# Side-chain swaps in an antibody against 8-oxo-dGTP diphosphatase

The target is a bacterial 8-oxo-dGTP diphosphatase: MARSNKPHFHVTAGLLWQSGMVMITKRPEGSHLAGLWEFPGGKQEAGETLEECLEREIKEELGLEVRAEKLLLTVDHEYEDRFISLYFFLCAQLGGEPKPLECEEMRWVRPEDLTQYRFPPPDKKIIERLTMEYWSDGVVE

The starting antibody Fv, with each chain numbered sequentially: VH: QVQLVQSGAEVKKPGASVKVSCKAFGYTFIRRLIHWVRQAPGQGLEWVGWINPIRGTTNYAQKFQGRVTMTRDTSISTAYMELSRLRSDDTAVYYCARTQLIHPEHQIWGQGTMVTVSS VL: DIQMTQSPSSVSASVGDRVTIACRASESVSRDLNWYQQRPGKAPQLLIYAASSLRSGVPSRFSGSGSGTDFTLTINSLQPEDFATYYCQQIEDMPFTFGGGTKLEIK

Structure prediction before any mutation:
């Protein structure tokens, strides 16, 4: 039985590539799902587009100027207390050096190594797709 | 320019096998899945399966499991699809396509290979 | 297997018209939906991925919308080169099934 009164959050996630590796960030101590990894991004706020949300969140979290280029994958997921729509975008770096400003740790990871990290359930599909293709040298054209 | 060039048309009898080749040009390192899709005359598109050219791993539609084998030779940038125990309803154009599931933007298709199975 | 149903199976239209093509999935495919154009005797060409993202070089008169089970391809102000067959394809789960196609013919 679906819970008709659950809040529905729209969450963005960025695929940031460097030398065939993708950026992941570790959730900070004291947060919901602390210790799990995720792709950089966050919850959409009122009055912004999904692209604006992602660009804002990555700047806040990593200090990077990015552009959200293409929406590649959307995942709908139901938690006990909420619905999540998670939007994965390809991102281009425009400037800056990444720093872990709001996450506990950041890491560049080869797609084939993503299975060594624990992610929240909504990230399962993107992880499967990234690992299924196996980027031997990690270069994406 | 990046392109996929497939082997020429084939005429086969029921019960035989066919092996279609798909050679990549303009890209010296295969880093994207190769999908195979077929289209019977006057009909729609049907996904057959994919091969990961780096790892050689495959996934086939259940309908073809046990009859299809996809391989590749990375030294000549070529993917292959072999279909065995051919039937008249395997008559179709067989396409290869280069793509990524997470970023299909740069998808490229071969020109197609007509396989005719006649009794 | 996820079944994809397209409608209409064919449509006659004139240059300058607006055309919509529907695609319905038998179960949710979220936004994992591609649209293809195929001209006679040619391989299919990707137009739209992720339900609404236009491939580079595709004219803005093409648009895609929808999520879950119901999707629409819209072509505004048809041009002579748009007369072709259009297919949807889901890539949510293997096998990555296609719709039956919609043939767009000149009136």
């Amino acid at each position: 039985m679906a819970r008709s009164n659950k809040p529905h959050f729209h969450v963005t996630a960025g695929l940031l590539w460097q030398s065939g590796m993708v950026m992941i960030t570790k959730r900070p101590e004291g947060s919901h799902l602390a210790g799990l990894w995720e792709f950089p991004g966050g919850k959409q706020e009122a009055g912004e587009t999904l692209e604006e949300c992602l660009e804002r969140e990555i700047k806040e979290e990593l200090g990077l100027e990015v552009r959200a280029e293409k929406l590649l994958l959307t995942v709908d997921h139901e938690y006990e207390d909420r619905f999540i729509s998670l939007y994965f975008f390809l991102c281009a770096q425009l400037g800056g050096e990444p720093k872990p400003l709001e996450c506990e740790e950041m890491r560049w990871v080869r797609p084939e190594d993503l299975t060594q990290y624990r992610f929240p359930p909504p990230d399962k599909k993107i992880i499967e797709r990234l690992t299924m293709e196996y980027w031997s040298d990690g270069v994406v054209e | 320019q990046v392109q996929l060039v497939q082997s020429g048309a084939e005429v086969k009898k029921p019960g035989a096998s066919v092996k279609v080749s798909c050679k990549a040009f303009g890209y010296t390192f295969i880093r994207r899945l190769i999908h195979w899709v077929r289209q019977a005359p006057g009909q729609g598109l049907e996904w057959v399966g994919w091969i990961n050219p780096i790892r050689g791993t495959t996934n086939y539609a259940q309908k073809f499991q046990g009859r299809v084998t996809m391989t590749r030779d990375t030294s000549i940038s070529t993917a292959y699809m072999e279909l065995s125990r051919l039937r008249s309803d395997d008559t179709a154009v067989y396409y290869c396509a280069r793509t990524q599931l997470i970023h299909p933007e740069h998808q490229i298709w071969g020109q197609g290979t007509m396989v005719t199975v006649s009794s | 297997d996820i079944q994809m149903t397209q409608s209409p199976s064919s449509v006659s239209a004139s240059v300058g018209d607006r055309v919509t093509i529907a695609c319905r999935a038998s179960e949710s495919v979220s936004r994992d939906l591609n649209w293809y154009q195929q001209r006679p005797g040619k391989a299919p060409q990707l137009l739209i991925y992720a339900a609404s993202s236009l491939r580079s070089g595709v004219p803005s008169r093409f648009s895609g919308s929808g999520s879950g089970t119901d999707f629409t391809l819209t072509i505004n102000s048809l041009q002579p080169e748009d007369f072709a067959t259009y297919y949807c394809q889901q890539i949510e789960d293997m096998p990555f099934t296609f719709g039956g196609g919609t043939k767009l013919e000149i009136k």

All structures here are predicted, and binding outcomes are computed from their interfaces, not measured.

## Loops facing the target's helix, tail and strand

Round 1 tries heavy Asn52→Tyr/light Arg31→Lys/light Asp32→Lys on the starting design, our first template (the best design so far). Asn52 hydrogen-bonds to the backbone of target Met132, Arg31 rests against target Thr74, and Asp32 forms salt bridges with target Lys125 and Arg129. The variant scores below the template and is set aside. It has no reliable modelled pose, but lysine facing two positive residues plausibly turns attraction into repulsion.

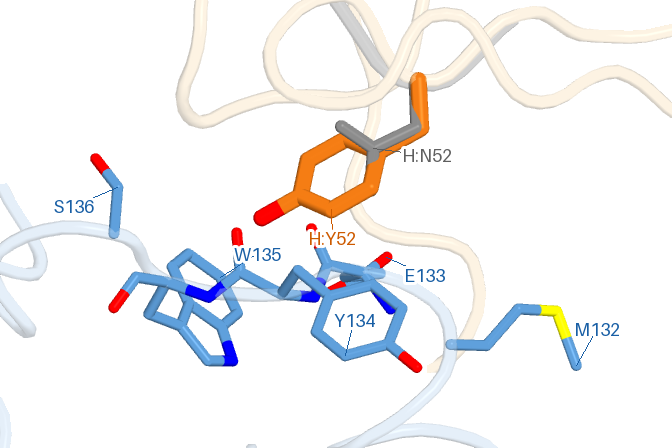
Heavy Asn52→Tyr is overlaid on the template's pose, with the old side chain gray, the new one orange and target Met132 through Ser136 blue. Here and below, any dashes link polar atoms that lie close in one sampled model; the text counts only contacts that most of the models share.

Round 2 makes one swap, heavy Leu101→Gln. The leucine lies against target Arg129, and its backbone hydrogen-bonds to target Glu133. The swap is predicted to impair binding. Glutamine's contacts are uncertain, though its polar amide may suit the hydrocarbon stem of Arg129 less well.

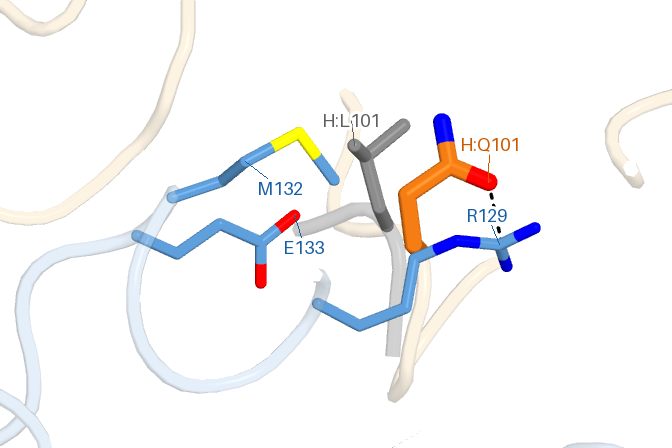
Heavy Leu101→Gln is shown with target Arg129, Met132 and Glu133.

In round 3, heavy Glu105→Tyr replaces a residue that only grazes target Lys70. The result is a poorer predicted binder, without a dependable pose. Opposite charges attract even without close contact, so the glutamate may contribute more than it appears to.

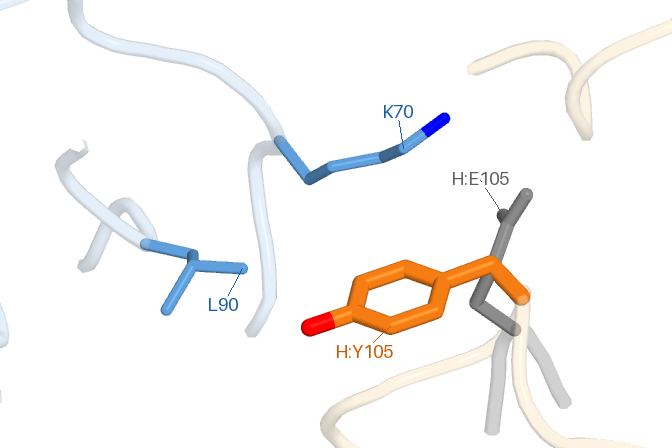
Heavy Glu105→Tyr appears with target Lys70 and Leu90.

Round 4 combines heavy Asn52→Ser/light Ser30→Lys/light Ala50→Ser. Asn52 and Ser30 hydrogen-bond to the target backbone at Met132 and Thr74 respectively, while Ala50 brushes target Leu71 and Leu72. This combination scores below the template. Its geometry is unresolved, but hydrogen bonds need precise reach, and changing side-chain length could break either one.

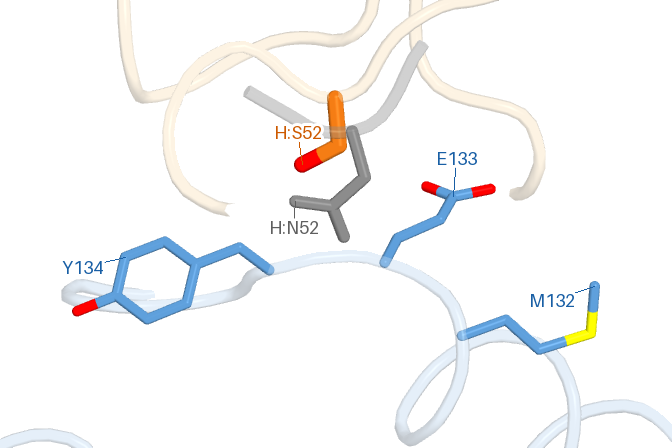
Heavy Asn52→Ser is drawn with target Met132, Glu133 and Tyr134.

Round 5 tests heavy Ile54→Gln/Gln100→Arg/Leu101→Lys. On the target, Ile54 skims Tyr134, Gln100 meets Glu133 and Trp135, and Leu101 contacts Arg129 and Glu133. Together the swaps are predicted to impair binding, and no clear pose emerges. Lysine beside target Arg129 is one suspect, though its effect cannot be separated from the others.

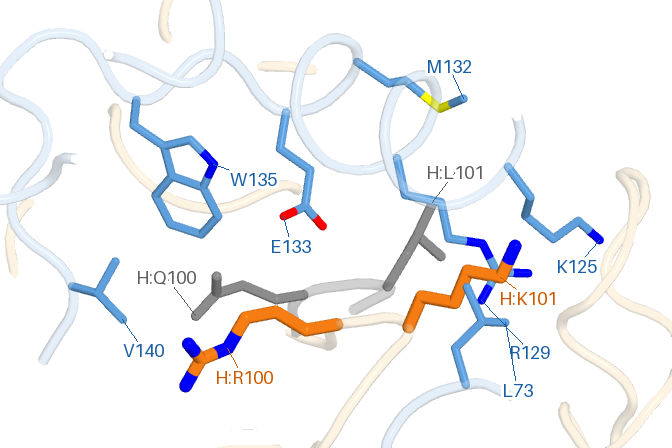
Heavy Gln100→Arg/Leu101→Lys is overlaid on the template's pose near target Arg129, Glu133 and Trp135.

Round 6 brings heavy Leu33→Arg/Arg55→Trp/Ile102→Tyr. Leu33 touches target Glu133, Arg55 leans on target Tyr134, and Ile102 nestles among target Ile126, Arg129, Leu130 and Trp135. The variant is a poorer predicted binder and cannot be placed reliably. All three replacements are larger, so crowding is a reasonable guess.

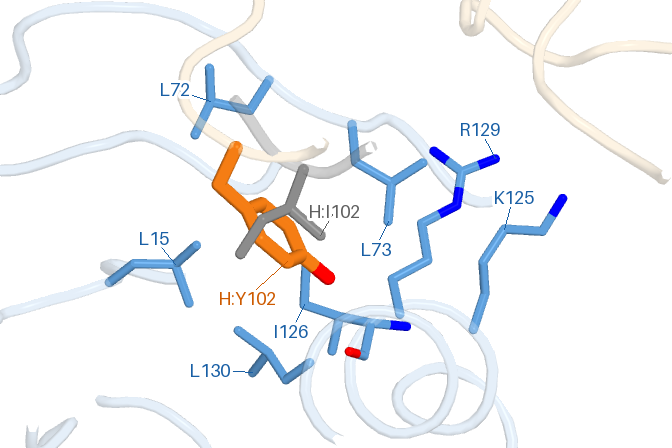
Heavy Ile102→Tyr is overlaid on the template's pose among target Leu72, Leu73, Ile126, Arg129 and Leu130.

Round 7, heavy Leu101→Asn, revisits the leucine beside target Arg129 and Glu133. It scores below the template, with its contacts undetermined. Asparagine, like glutamine, still has the backbone needed for the hydrogen bond, so both single swaps suggest that leucine's nonpolar side chain matters.

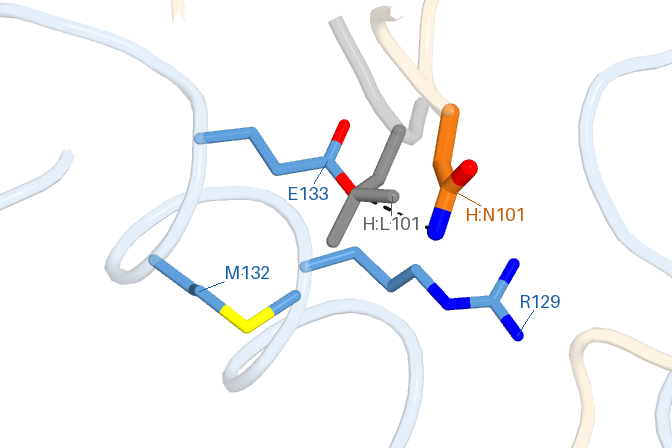
Heavy Leu101→Asn is shown with target Arg129, Met132 and Glu133.

Round 8 tries heavy Phe29→His/heavy Ile102→Glu/light Asp32→Trp. Phe29 has no consistent target partner, Ile102 occupies the patch around target Ile126, and Asp32 pairs with target Lys125 and Arg129. The set is predicted to impair binding. There is no trustworthy pose, but burying a charge among nonpolar residues and removing salt bridges could both be costly.

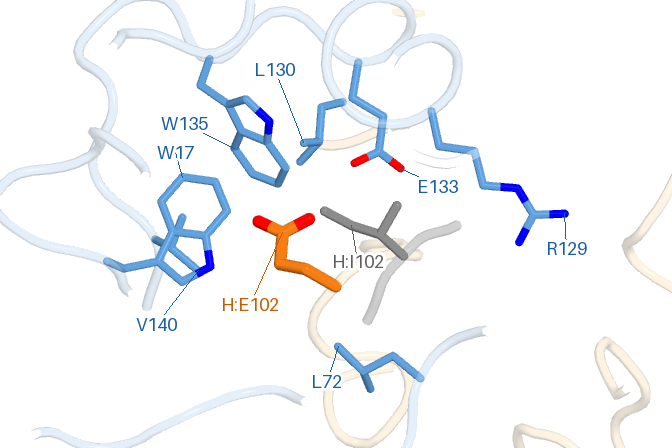
Heavy Ile102→Glu appears with target Leu72, Arg129, Leu130 and Trp135.

Round 9 is light Arg31→Leu, at a residue lying against Thr74 on a target strand. This makes a poorer predicted binder, whose placement is unclear. Arginine's reach or charge may suit this polar spot better than leucine does.

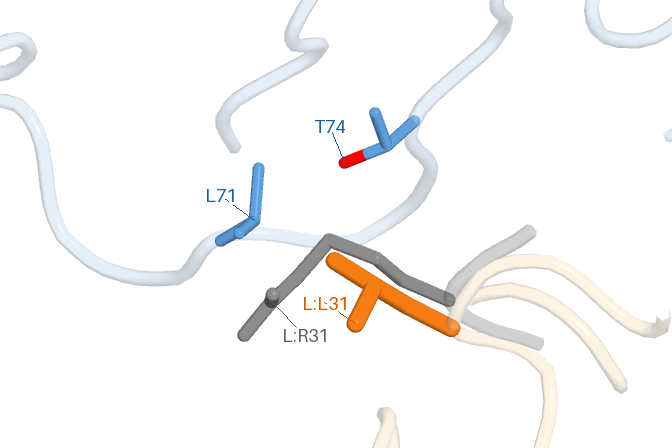
Light Arg31→Leu is drawn with target Leu71 and Thr74.

## The nonpolar patch between helix and strand

Round 10 combines heavy Arg31→Phe/heavy Ile102→Val/light Asp32→Glu. Heavy Arg31 makes glancing contact with target Asp137 and Val139, Ile102 sits by target Ile126 and Leu130, and Asp32 bridges to target Lys125 and Arg129. The variant scores below the template, which is still the starting design. No firm pose explains why, but valine may underfill the patch, or glutamate may overreach its partners.

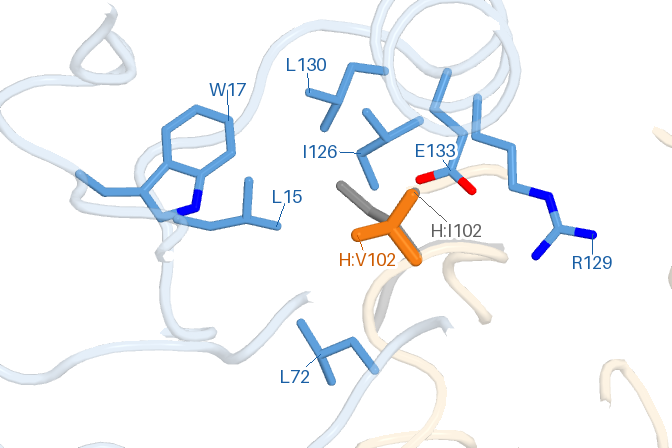
Heavy Ile102→Val is shown with target Leu72, Ile126, Arg129 and Leu130.

Round 11 makes the single swap heavy Ile102→Leu, where isoleucine touches target Ile126, Arg129, Leu130 and Trp135. The variant is a far better predicted binder and becomes the template. On the target, leucine keeps Ile126 and Arg129, trades Leu130 and Trp135 for Leu73 and Tyr134, and hydrogen-bonds through its backbone to Glu133.

The pose also shifts: target Trp135 leaves heavy Gln100 for heavy Asn52 and Ile54, and heavy His103 gains a hydrogen bond to target Tyr134. Leucine is the same size as isoleucine but branches one carbon farther from the backbone, so the gain probably comes from shape.

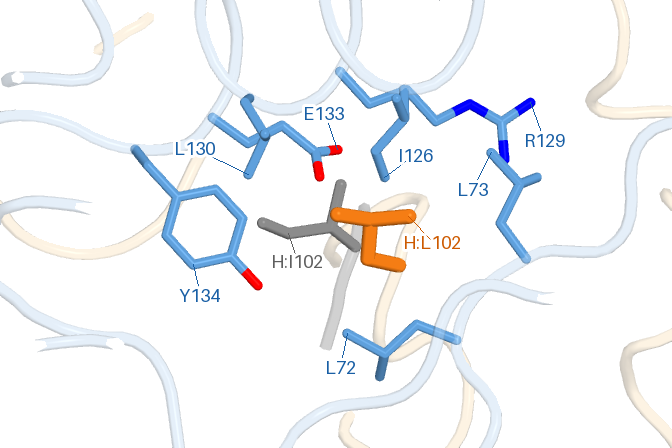
Heavy Ile102→Leu appears with target Leu73, Ile126, Arg129, Glu133 and Tyr134.

## The heavy and light CDR3 loops

Round 12 tests heavy Gln100→Arg/heavy His103→Leu/light Glu92→Trp. Gln100 now only brushes target Glu133. His103 lies against target Lys70 and Leu72 and hydrogen-bonds to Lys70 and Tyr134, while the backbone of Glu92 hydrogen-bonds to target Lys125. The variant scores above the template, and all three swaps carry forward.

Arg100 reaches target Trp135, and Leu103 keeps histidine's packing without its hydrogen bonds. Trp92 covers target Val75 and Lys125, its backbone bonding to Lys125 and Arg129. Elsewhere, light Asp93 gains a salt bridge to target Lys125, heavy Arg55 loses one to target Glu112, and Trp135 moves from heavy Asn52 and Ile54 to Leu102. Broader packing may outweigh the lost polar contacts, but no single swap can take the credit. Arg100 also appears in round 5, which shows why a group's outcome is no verdict on each member.

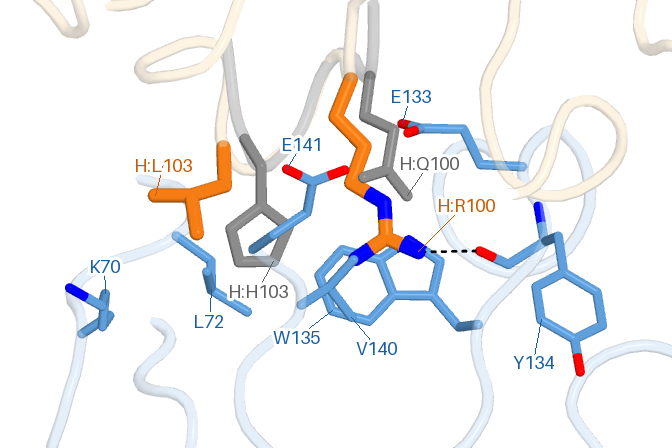
Heavy Gln100→Arg/His103→Leu is drawn with target Lys70, Leu72, Glu133, Tyr134 and Trp135.

Round 13 tries heavy Arg100→Ser/Leu102→Ile/Leu103→Ile. Arg100 touches target Trp135; Leu102 contacts target Leu73, Ile126, Arg129, Glu133 and Trp135; and Leu103 meets target Lys70 and Leu72. The swaps are predicted to impair binding greatly and are dropped. Ser100 hydrogen-bonds to Glu133, and Ile103 trades Leu72 for Trp135. Ile102 picks up Leu72 but loses Leu73, Ile126 and the backbone bond to Glu133. Given round 11, restoring isoleucine at 102 likely explains part of the fall.

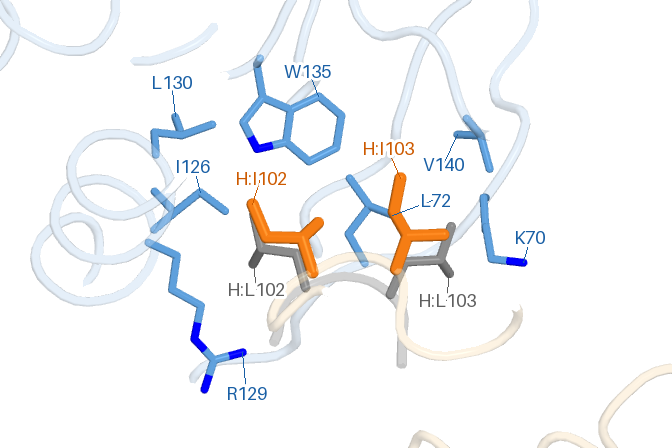
Heavy Leu102→Ile/Leu103→Ile is shown with target Lys70, Leu72, Ile126, Arg129 and Trp135.

## Heavy CDR1 and the target's tail

Round 14, heavy Arg31→Leu, changes a residue with no persistent target contact in this template. The variant scores about level with it, so arginine stays. Leucine does reach target Tyr134, which suggests that an added contact at the rim can be worth little.

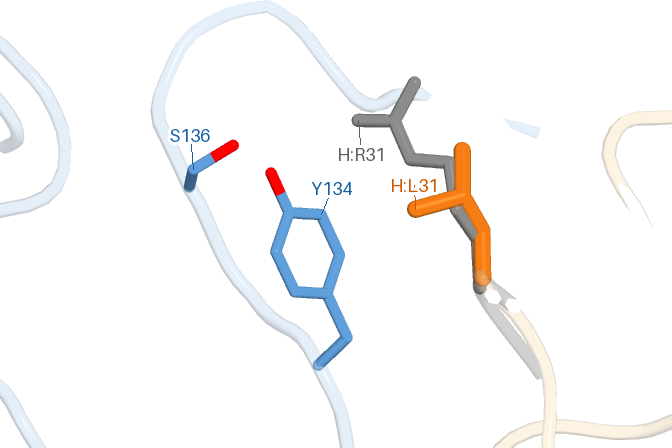
Heavy Arg31→Leu appears with target Tyr134 and Ser136.

Round 15 is heavy Arg32→Tyr, where arginine rests against target Glu141. The swap is predicted to improve binding and is kept. Tyrosine hardly reaches Glu141, so its own contacts do not explain the gain. Heavy Leu102 adds target Leu72 and heavy Leu103 adds target Trp135, although light Asp93 now sits near the like-charged target Glu128. Tyrosine may act indirectly, helping heavy CDR3 settle.

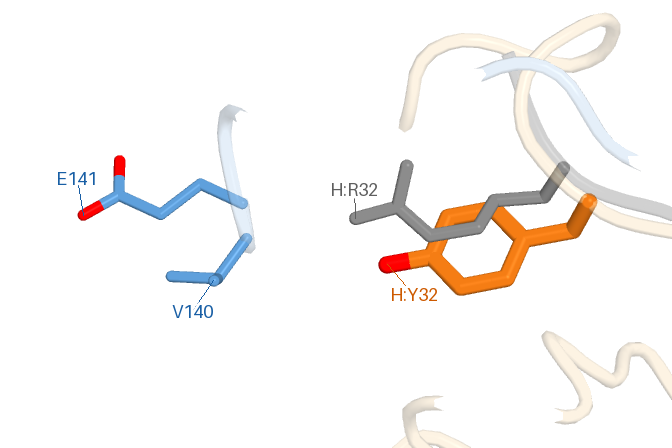
Heavy Arg32→Tyr is drawn with target Val140 and Glu141.

## The interface as a whole

The best design overall carries heavy Arg32→Tyr/Gln100→Arg/Ile102→Leu/His103→Leu and light Glu92→Trp, and is a far better predicted binder than the start.

Its sequence is: VH: QVQLVQSGAEVKKPGASVKVSCKAFGYTFIRYLIHWVRQAPGQGLEWVGWINPIRGTTNYAQKFQGRVTMTRDTSISTAYMELSRLRSDDTAVYYCARTRLLLPEHQIWGQGTMVTVSS VL: DIQMTQSPSSVSASVGDRVTIACRASESVSRDLNWYQQRPGKAPQLLIYAASSLRSGVPSRFSGSGSGTDFTLTINSLQPEDFATYYCQQIWDMPFTFGGGTKLEIK

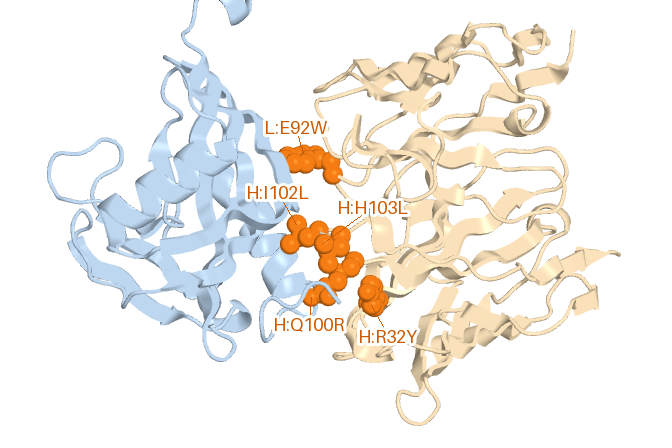
The final complex shows the target in pale blue and the binder in pale orange, with side chains that differ from the start as orange spheres.

The predictions favor a nonpolar heavy CDR3 tip, with leucines at 101 to 103 spanning the target's helix (Ile126, Arg129), strand (Lys70, Leu72, Leu73) and tail (Trp135). Single swaps support heavy Leu101 and especially Leu102, as well as heavy Tyr32 nearby. Heavy Arg100, heavy Leu103 and light Trp92 are supported only as a group.

Around that core, the models favor complementary charges. In the final complex, light Asp32 pairs with target Arg129, light Asp93 with Lys125, light Arg31 with Asp76, and heavy Glu105 with Lys70. Heavy Asn52 keeps its hydrogen bond to the backbone of target Met132.

The predictions argue against polar side chains at heavy 101, isoleucine in place of leucine at heavy 102, tyrosine at heavy 105 and leucine at light 31. More tentatively, since these swaps come only in groups, they disfavor smaller, aromatic or charged residues at heavy 102 and replacement of light Asp32 or heavy Asn52.